# Shaping a nanobody interface against a DUF2969 family protein

The target, a DUF2969 family protein from Agrilactobacillus fermenti, or possibly one domain of it: MAKKEQKIDVEVKDISAGETQKFELWIKDSAFATITQISEQRFETQFASQIEPRHFKTLDDAINDALMEYNLHRGS

The starting binder, a 115-residue nanobody: QVQLQESGGGLVQAGGSLRLSCAVSGITSSGYSVYWYRQAPGKQRELVAIIMYDGITIYADSAKGRFTISRDNTKNTVYLQMDNLKPEDTAVYYCNANYGSGPYWGQGTQVTVSS

Backbone model:
Amino acid sequence: MAKKEQKIDVEVKDISAGETQKFELWIKDSAFATITQISEQRFETQFASQIEPRHFKTLDDAINDALMEYNLHRGS
Amino acid sequence: QVQLQESGGGLVQAGGSLRLSCAVSGITSSGYSVYWYRQAPGKQRELVAIIMYDGITIYADSAKGRFTISRDNTKNTVYLQMDNLKPEDTAVYYCNANYGSGPYWGQGTQVTVSS
Repeated sequence: MAKKEQKIDVEVKDISAGETQKFELWIKDSAFATITQISEQRFETQFASQIEPRHFKTLDDAINDALMEYNLHRGS
Repeated sequence: QVQLQESGGGLVQAGGSLRLSCAVSGITSSGYSVYWYRQAPGKQRELVAIIMYDGITIYADSAKGRFTISRDNTKNTVYLQMDNLKPEDTAVYYCNANYGSGPYWGQGTQVTVSS
């Protein structure tokens, strides 16, 4: 069987300023997480539903974590 | 070593289409994500689209409904299909792979959309 591409209706809004990358992750009309580059190898994810942020060395890890967290909240 | 090479840019009329390619060498698997960015003159670089290592795609609001990112693992190449192009899409487009101690960037390909 061909591998089925998983569809997730997550959009990214690039709100970067200067040399610092900053992204909002959205489902429909609701932002559920913000990822901010703190330094070259440090990204911070703040979820709308959580008080404590999470930290990652790469943007890829931050995005992957956010997608996984969203799926857990959907009960998947 | 890891290298990314963009191609497929050019001059196109508004409403037209282009397909950009990002050929990846030096990585022996599809276990990496590819990001497309663009930068117009005098503006900050902005994220356009992502294809994650597991095939999940994510689009910026400016690209939603007009651009499609895809991957051909047999060619180790990621594509950005751009439809219904507008003059504001004029920019240098860069692909970027987050892998190992990266990121790794391509050299960019120019897209120019005339009105």

Residues are numbered sequentially along each chain, with no antibody numbering scheme. All structures and effects described here come from computation, and none has been measured.

The site has two parts. One is a target helix that presents hydrophobic L59, I63 and L67 alongside acidic D60 and D61 and polar N64. The binder meets it mainly with S33 and Y35 from CDR1 and M52 and Y53 from CDR2. The other is a target strand running from E11 to D14, which forms backbone hydrogen bonds with the binder's L47, Y59 and D61. Binder I58 touches both parts, and binder K64 makes a salt bridge with target E11.

Each mutant is compared with the parent, meaning the best design up to that point.

## Y59I

Binder Y59, in CDR2, makes a backbone-to-backbone hydrogen bond with target V12. Changing it to isoleucine is predicted to be neutral, and the parent stays.

I59 only grazes target E11 and V12 and no longer shows that bond, while binder D61 gains a contact with target K13. The aromatic ring seems to contribute little here.

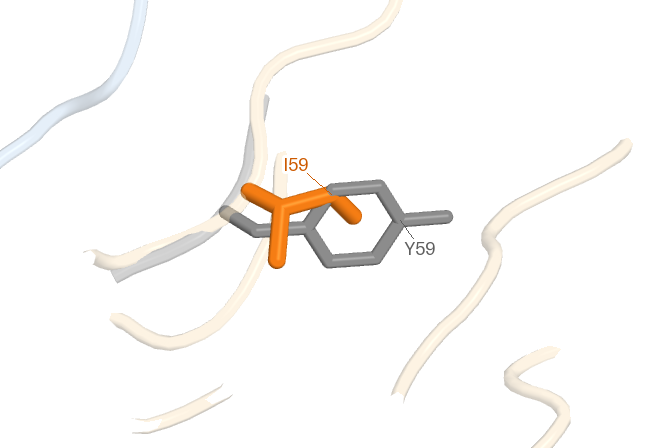
Binder position 59 in Y59I, with the old side chain gray and the new one orange; target residues, blue in the close-ups, are too distant to be drawn here. Throughout, dashed lines are the polar contacts of just the one model drawn; only those that persist from model to model count as bonds in the text.

## Y35D

In CDR1, Y35 lies against target L59 and I63 and hydrogen-bonds to D60, including its backbone. With aspartate in its place the modelled interface deteriorates, so the change is dropped.

The mutant has no reliably predicted binding pose. Aspartate would plausibly give up the hydrophobic contact and put a negative charge near target D60.

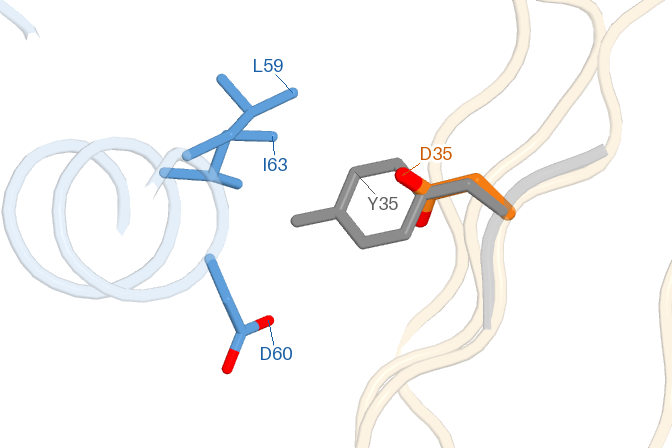
Y35D laid onto the parent's pose, with target L59, D60 and I63.

## I58F

The CDR2 residue I58 sits between the target's strand and helix, touching E11, V12 and L67. The predicted effect of phenylalanine is negative, and I58 is retained.

The complex cannot be modelled with confidence. Since both residues are hydrophobic, shape is the likely problem: a rigid ring may not fit the space that isoleucine fills.

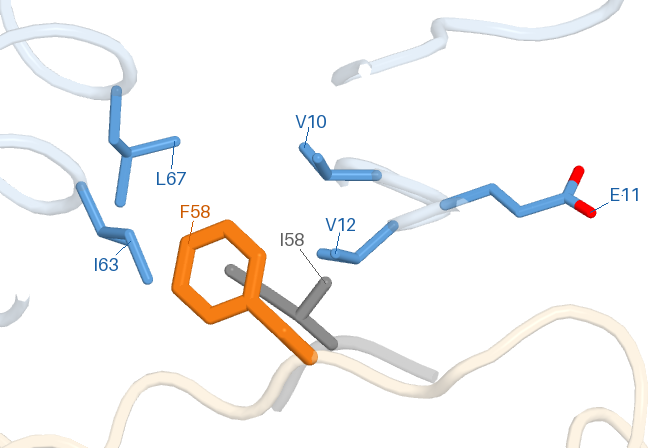
I58F among target V10, E11, V12, I63 and L67.

## Y53R

Y53, also in CDR2, rests on target N64 and hydrogen-bonds to it. When it becomes arginine, predicted affinity increases, and Y53R becomes the parent.

R53 forms salt bridges with target D60 and D61. A long, positively charged side chain suits these neighboring carboxylates, and the pairing apparently outweighs the lost contact with N64.

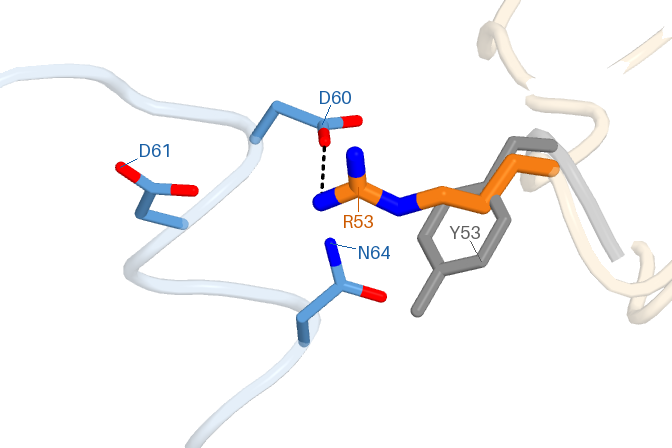
Y53R with target D60, D61 and N64.

## N98E

N98, in CDR3, leans on target D60. Replacing it with glutamate is predicted to be beneficial, and the change is carried forward with Y53R.

E98 touches D60 just as asparagine does, so the contacts do not explain the gain. Charge alone would argue against it, although the longer side chain may reach other partners around the start of the helix.

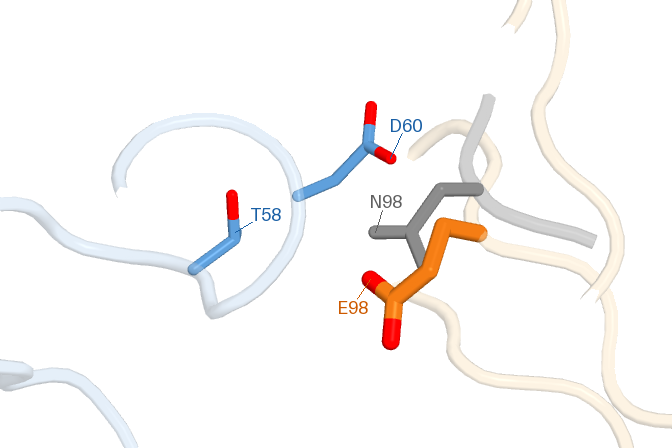
N98E beside target T58 and D60.

## D54N

Binder D54, in CDR2, only brushes target N64. Asparagine removes the charge with little difference in shape. The modelled interaction gets much weaker, and the parent keeps D54.

N54 does hydrogen-bond to N64, and binder S33 gains packing on target D60. However, Y35 loses its bond to D60 and its contact with I63, and I58 comes away from L67. The new bond seems to accompany a poorer seating on the helix.

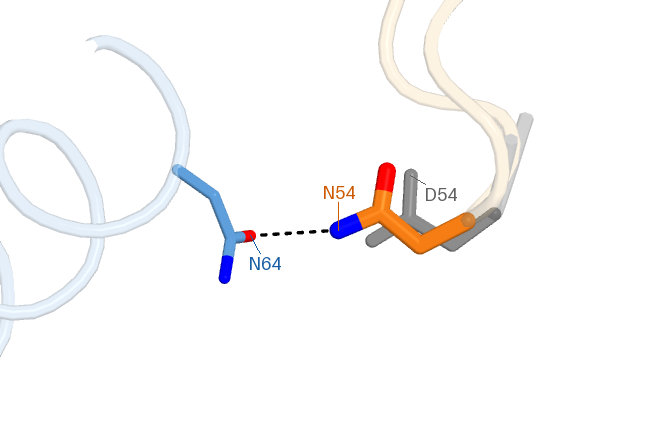
D54N next to target N64.

## T57L

T57, in CDR2, has no persistent contact with the target. With leucine here the modelled interface improves, and T57L joins the parent.

L57 makes only a glancing contact with target V10, hardly enough to account for the result. An indirect effect is possible, since the adjacent binder residues I58 and Y59 both engage the target strand.

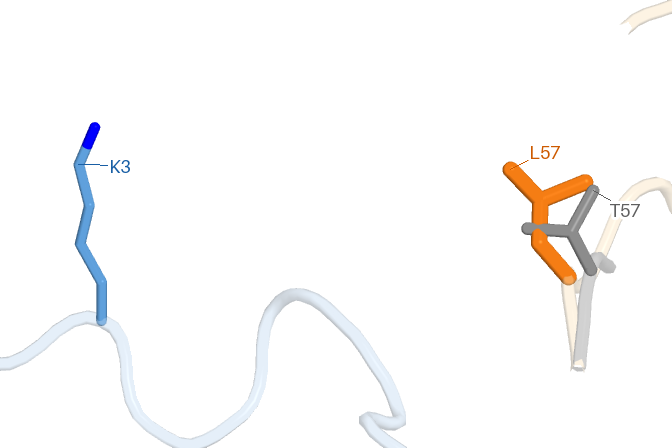
T57L, shown with target K3.

## Y35W

In the current parent, Y35 contacts target L59, D60 and I63 and hydrogen-bonds to D60. Tryptophan is predicted to be strongly deleterious and is not adopted.

No dependable pose emerges. The larger indole ring probably needs more room than there is against the helix.

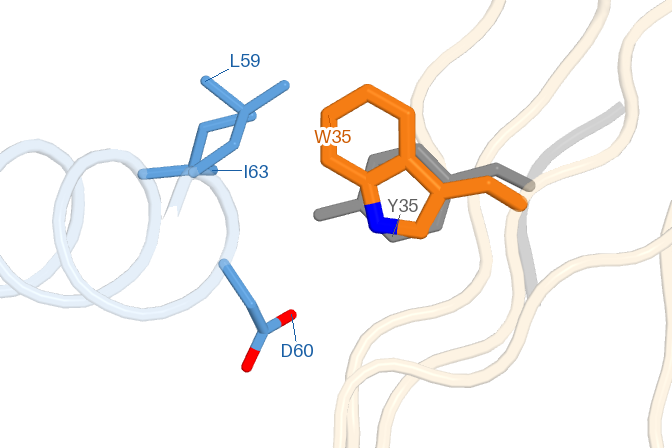
Y35W with target L59, D60 and I63.

## M52Y

The CDR2 methionine M52 lies across target I63 and N64. On changing it to tyrosine, predicted affinity decreases sharply, so methionine stays.

Here too the binder's placement is uncertain. Methionine can bend to follow the helix surface, whereas a stiff, bulky ring may hold the two proteins apart.

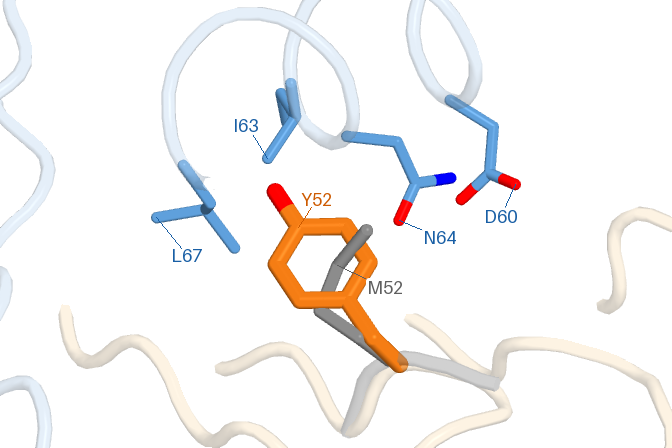
M52Y superposed on the parent's pose, with target D60, I63, N64 and L67.

## Y35R

This mutant puts arginine in place of Y35, which packs against target L59, D60 and I63 and hydrogen-bonds to D60. The modelled interface deteriorates markedly, and the parent is unchanged.

R35 forms a salt bridge with D60, and binder M52, I58 and E98 gain contacts with target D60, I63 and T58, respectively. Across the site, though, binder Q44 loses its bond to the G18 backbone, and L47 loses both its packing on V12 and its backbone bond to D14. The binder appears to shift toward the helix at the expense of the strand, and the long, charged side chain does not replace tyrosine's hydrophobic contacts.

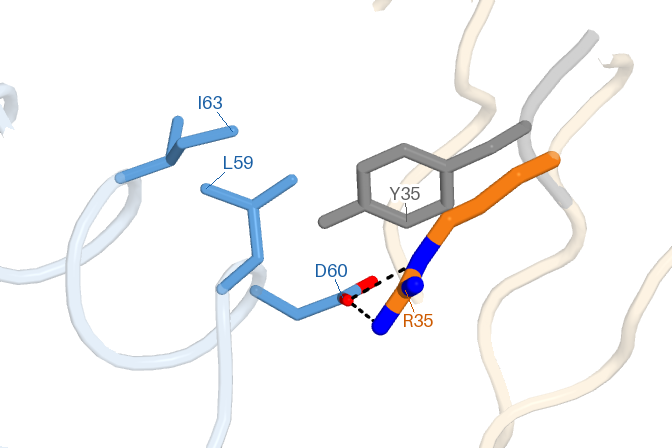
Y35R facing target L59, D60 and I63.

## L57K

Binder L57, which just grazes target V10, becomes lysine. Predicted affinity is essentially unchanged, and leucine remains.

K57 hydrogen-bonds to target Q6 through its own backbone, which requires no particular side chain. The tolerance of a charge suggests that hydrophobicity is not what matters at this position.

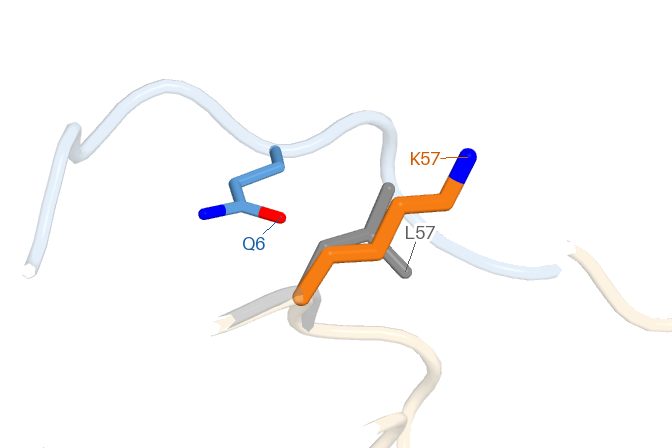
L57K near target Q6.

## L57V

Valine offers a shorter replacement for L57 and its light contact with target V10. The modelled interaction gets weaker, and the change is discarded.

V57 has no lasting target contact, like the original threonine. Both are short and branched at the beta carbon, whereas leucine and lysine are longer and unbranched there. Either reach or backbone preference could therefore underlie the pattern.

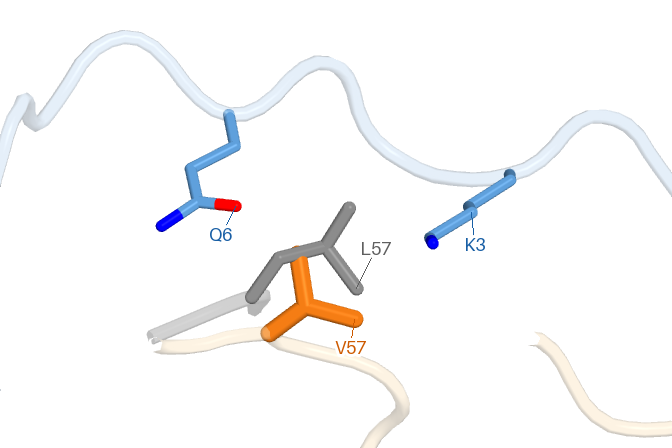
L57V with target K3 and Q6.

## Y35I

Isoleucine now replaces Y35, with its packing on target L59, D60 and I63 and its hydrogen bond to D60. The predicted effect is positive, and this mutant becomes the parent.

I35 itself touches only L59, but its neighbors rearrange around target D60. Binder S33 trades its hydrogen bond for packing, M52 gains a contact, and R53 adds a bond from its backbone. Meanwhile E98 loses its packing on D60, and L47 its packing on V12.

A compact hydrophobic residue probably lets CDR2 settle closer to the helix while still covering L59. That reading fits the other variants, since tryptophan and arginine are large, and aspartate is small but charged.

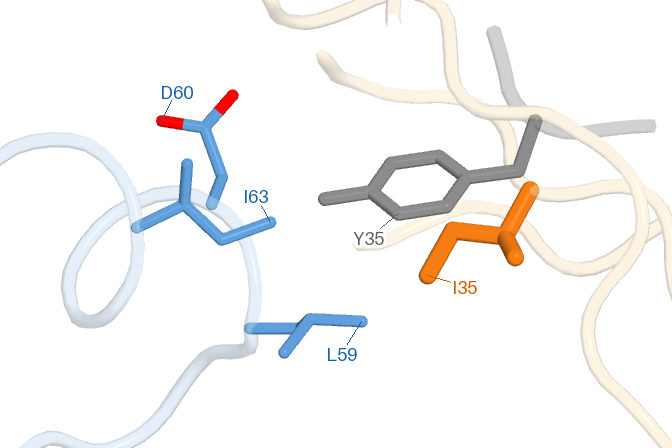
Y35I against target L59, D60 and I63.

## D54N

D54 still makes only a marginal contact with target N64, and asparagine is now tested in a parent carrying T57L and Y35I. This time the change is predicted to be neutral, and D54 is kept.

N54 stays at the fringe of N64 without bonding to it. Binder D61 moves away from target E11, losing some packing but also an approach between like charges. The earlier penalty evidently depends on context, perhaps on having tyrosine at position 35, though the two parents also differ at 57.

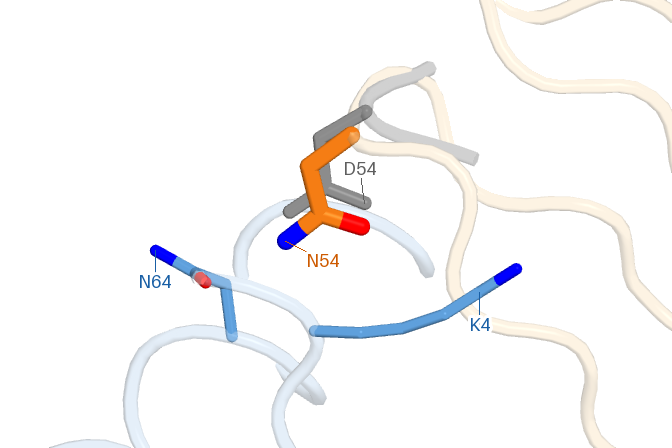
D54N with target K4 and N64.

## M52K

M52, now in contact with target D60, I63 and N64, is changed to lysine. Predicted affinity decreases greatly, and the parent retains methionine.

K52 makes a salt bridge with D60 and a hydrogen bond to N64, but no longer packs on I63. In CDR3, binder P103 also loses its contact with target Q41. The polar bonds probably cannot repay the lost packing and the cost of partly burying a charge. Taken with M52Y, this suggests a need for both flexibility and nonpolar character.

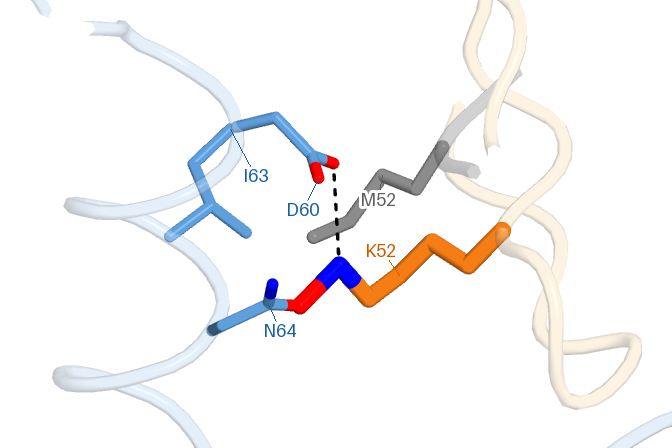
M52K with target D60, I63 and N64.

## S29D

S29, in CDR1, makes no consistent contact with the target. Aspartate leaves the modelled interaction about as strong as before, so serine stays.

D29 finds no steady partner either, and its charge is presumably too far from the interface to matter.

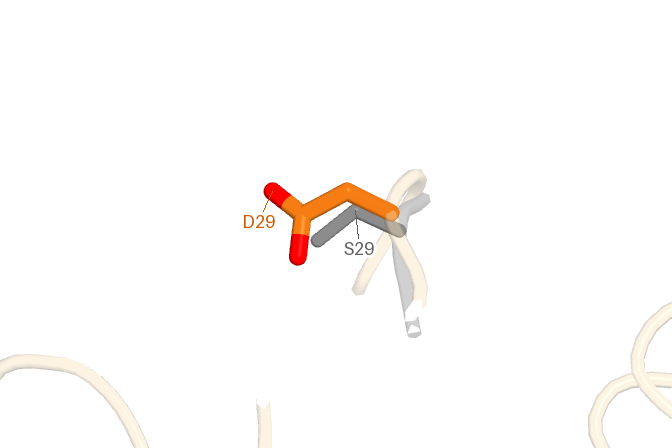
S29D, with no target residue near enough to be drawn.

## The final design

The best design carries Y35I+Y53R+T57L+N98E: QVQLQESGGGLVQAGGSLRLSCAVSGITSSGYSVIWYRQAPGKQRELVAIIMRDGILIYADSAKGRFTISRDNTKNTVYLQMDNLKPEDTAVYYCNAEYGSGPYWGQGTQVTVSS

Its predicted affinity is much higher than that of the starting nanobody, and the interface is modelled with confidence. Binder E98 now packs on target T58 and L59 and hydrogen-bonds to the backbone of L59 and D60. Backbone NH groups are often free at the start of a helix, which may explain why a carboxylate suits this acidic neighborhood.

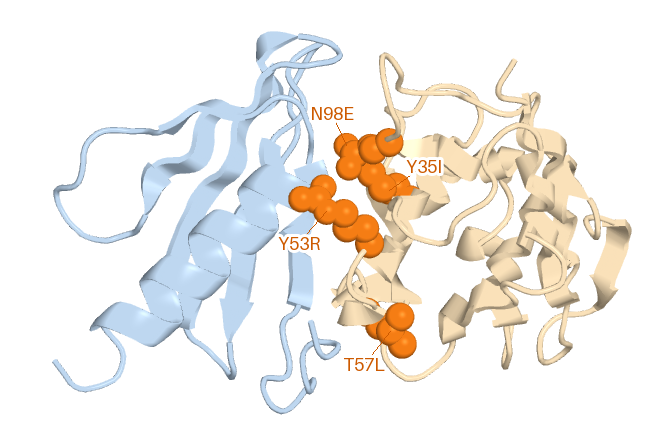
The whole final complex, with the target pale blue, the binder pale orange and the side chains that differ from the start as orange spheres.

## What this target wants

Against the hydrophobic patch at target L59 and I63, the predictions favor nonpolar side chains of moderate size: compact isoleucine at binder 35, flexible methionine at 52 and isoleucine at 58. Around the patch they favor arginine at 53, paired with target D60 and D61, and glutamate at 98, beside the helix backbone. Position 57 does better with leucine or lysine than with a short, beta-branched residue, while the side chains at 29 and 59 seem to matter little.

The modelled interface also rests on backbone bonds from binder L47, Y59 and D61 to target D14 and V12, so that pairing is worth preserving. The predictions disfavor larger aromatic replacements at 35, 52 and 58, and charges at 35 or 52. A salt bridge to target D60 is predicted to help from position 53, but not from positions where it displaces hydrophobic packing.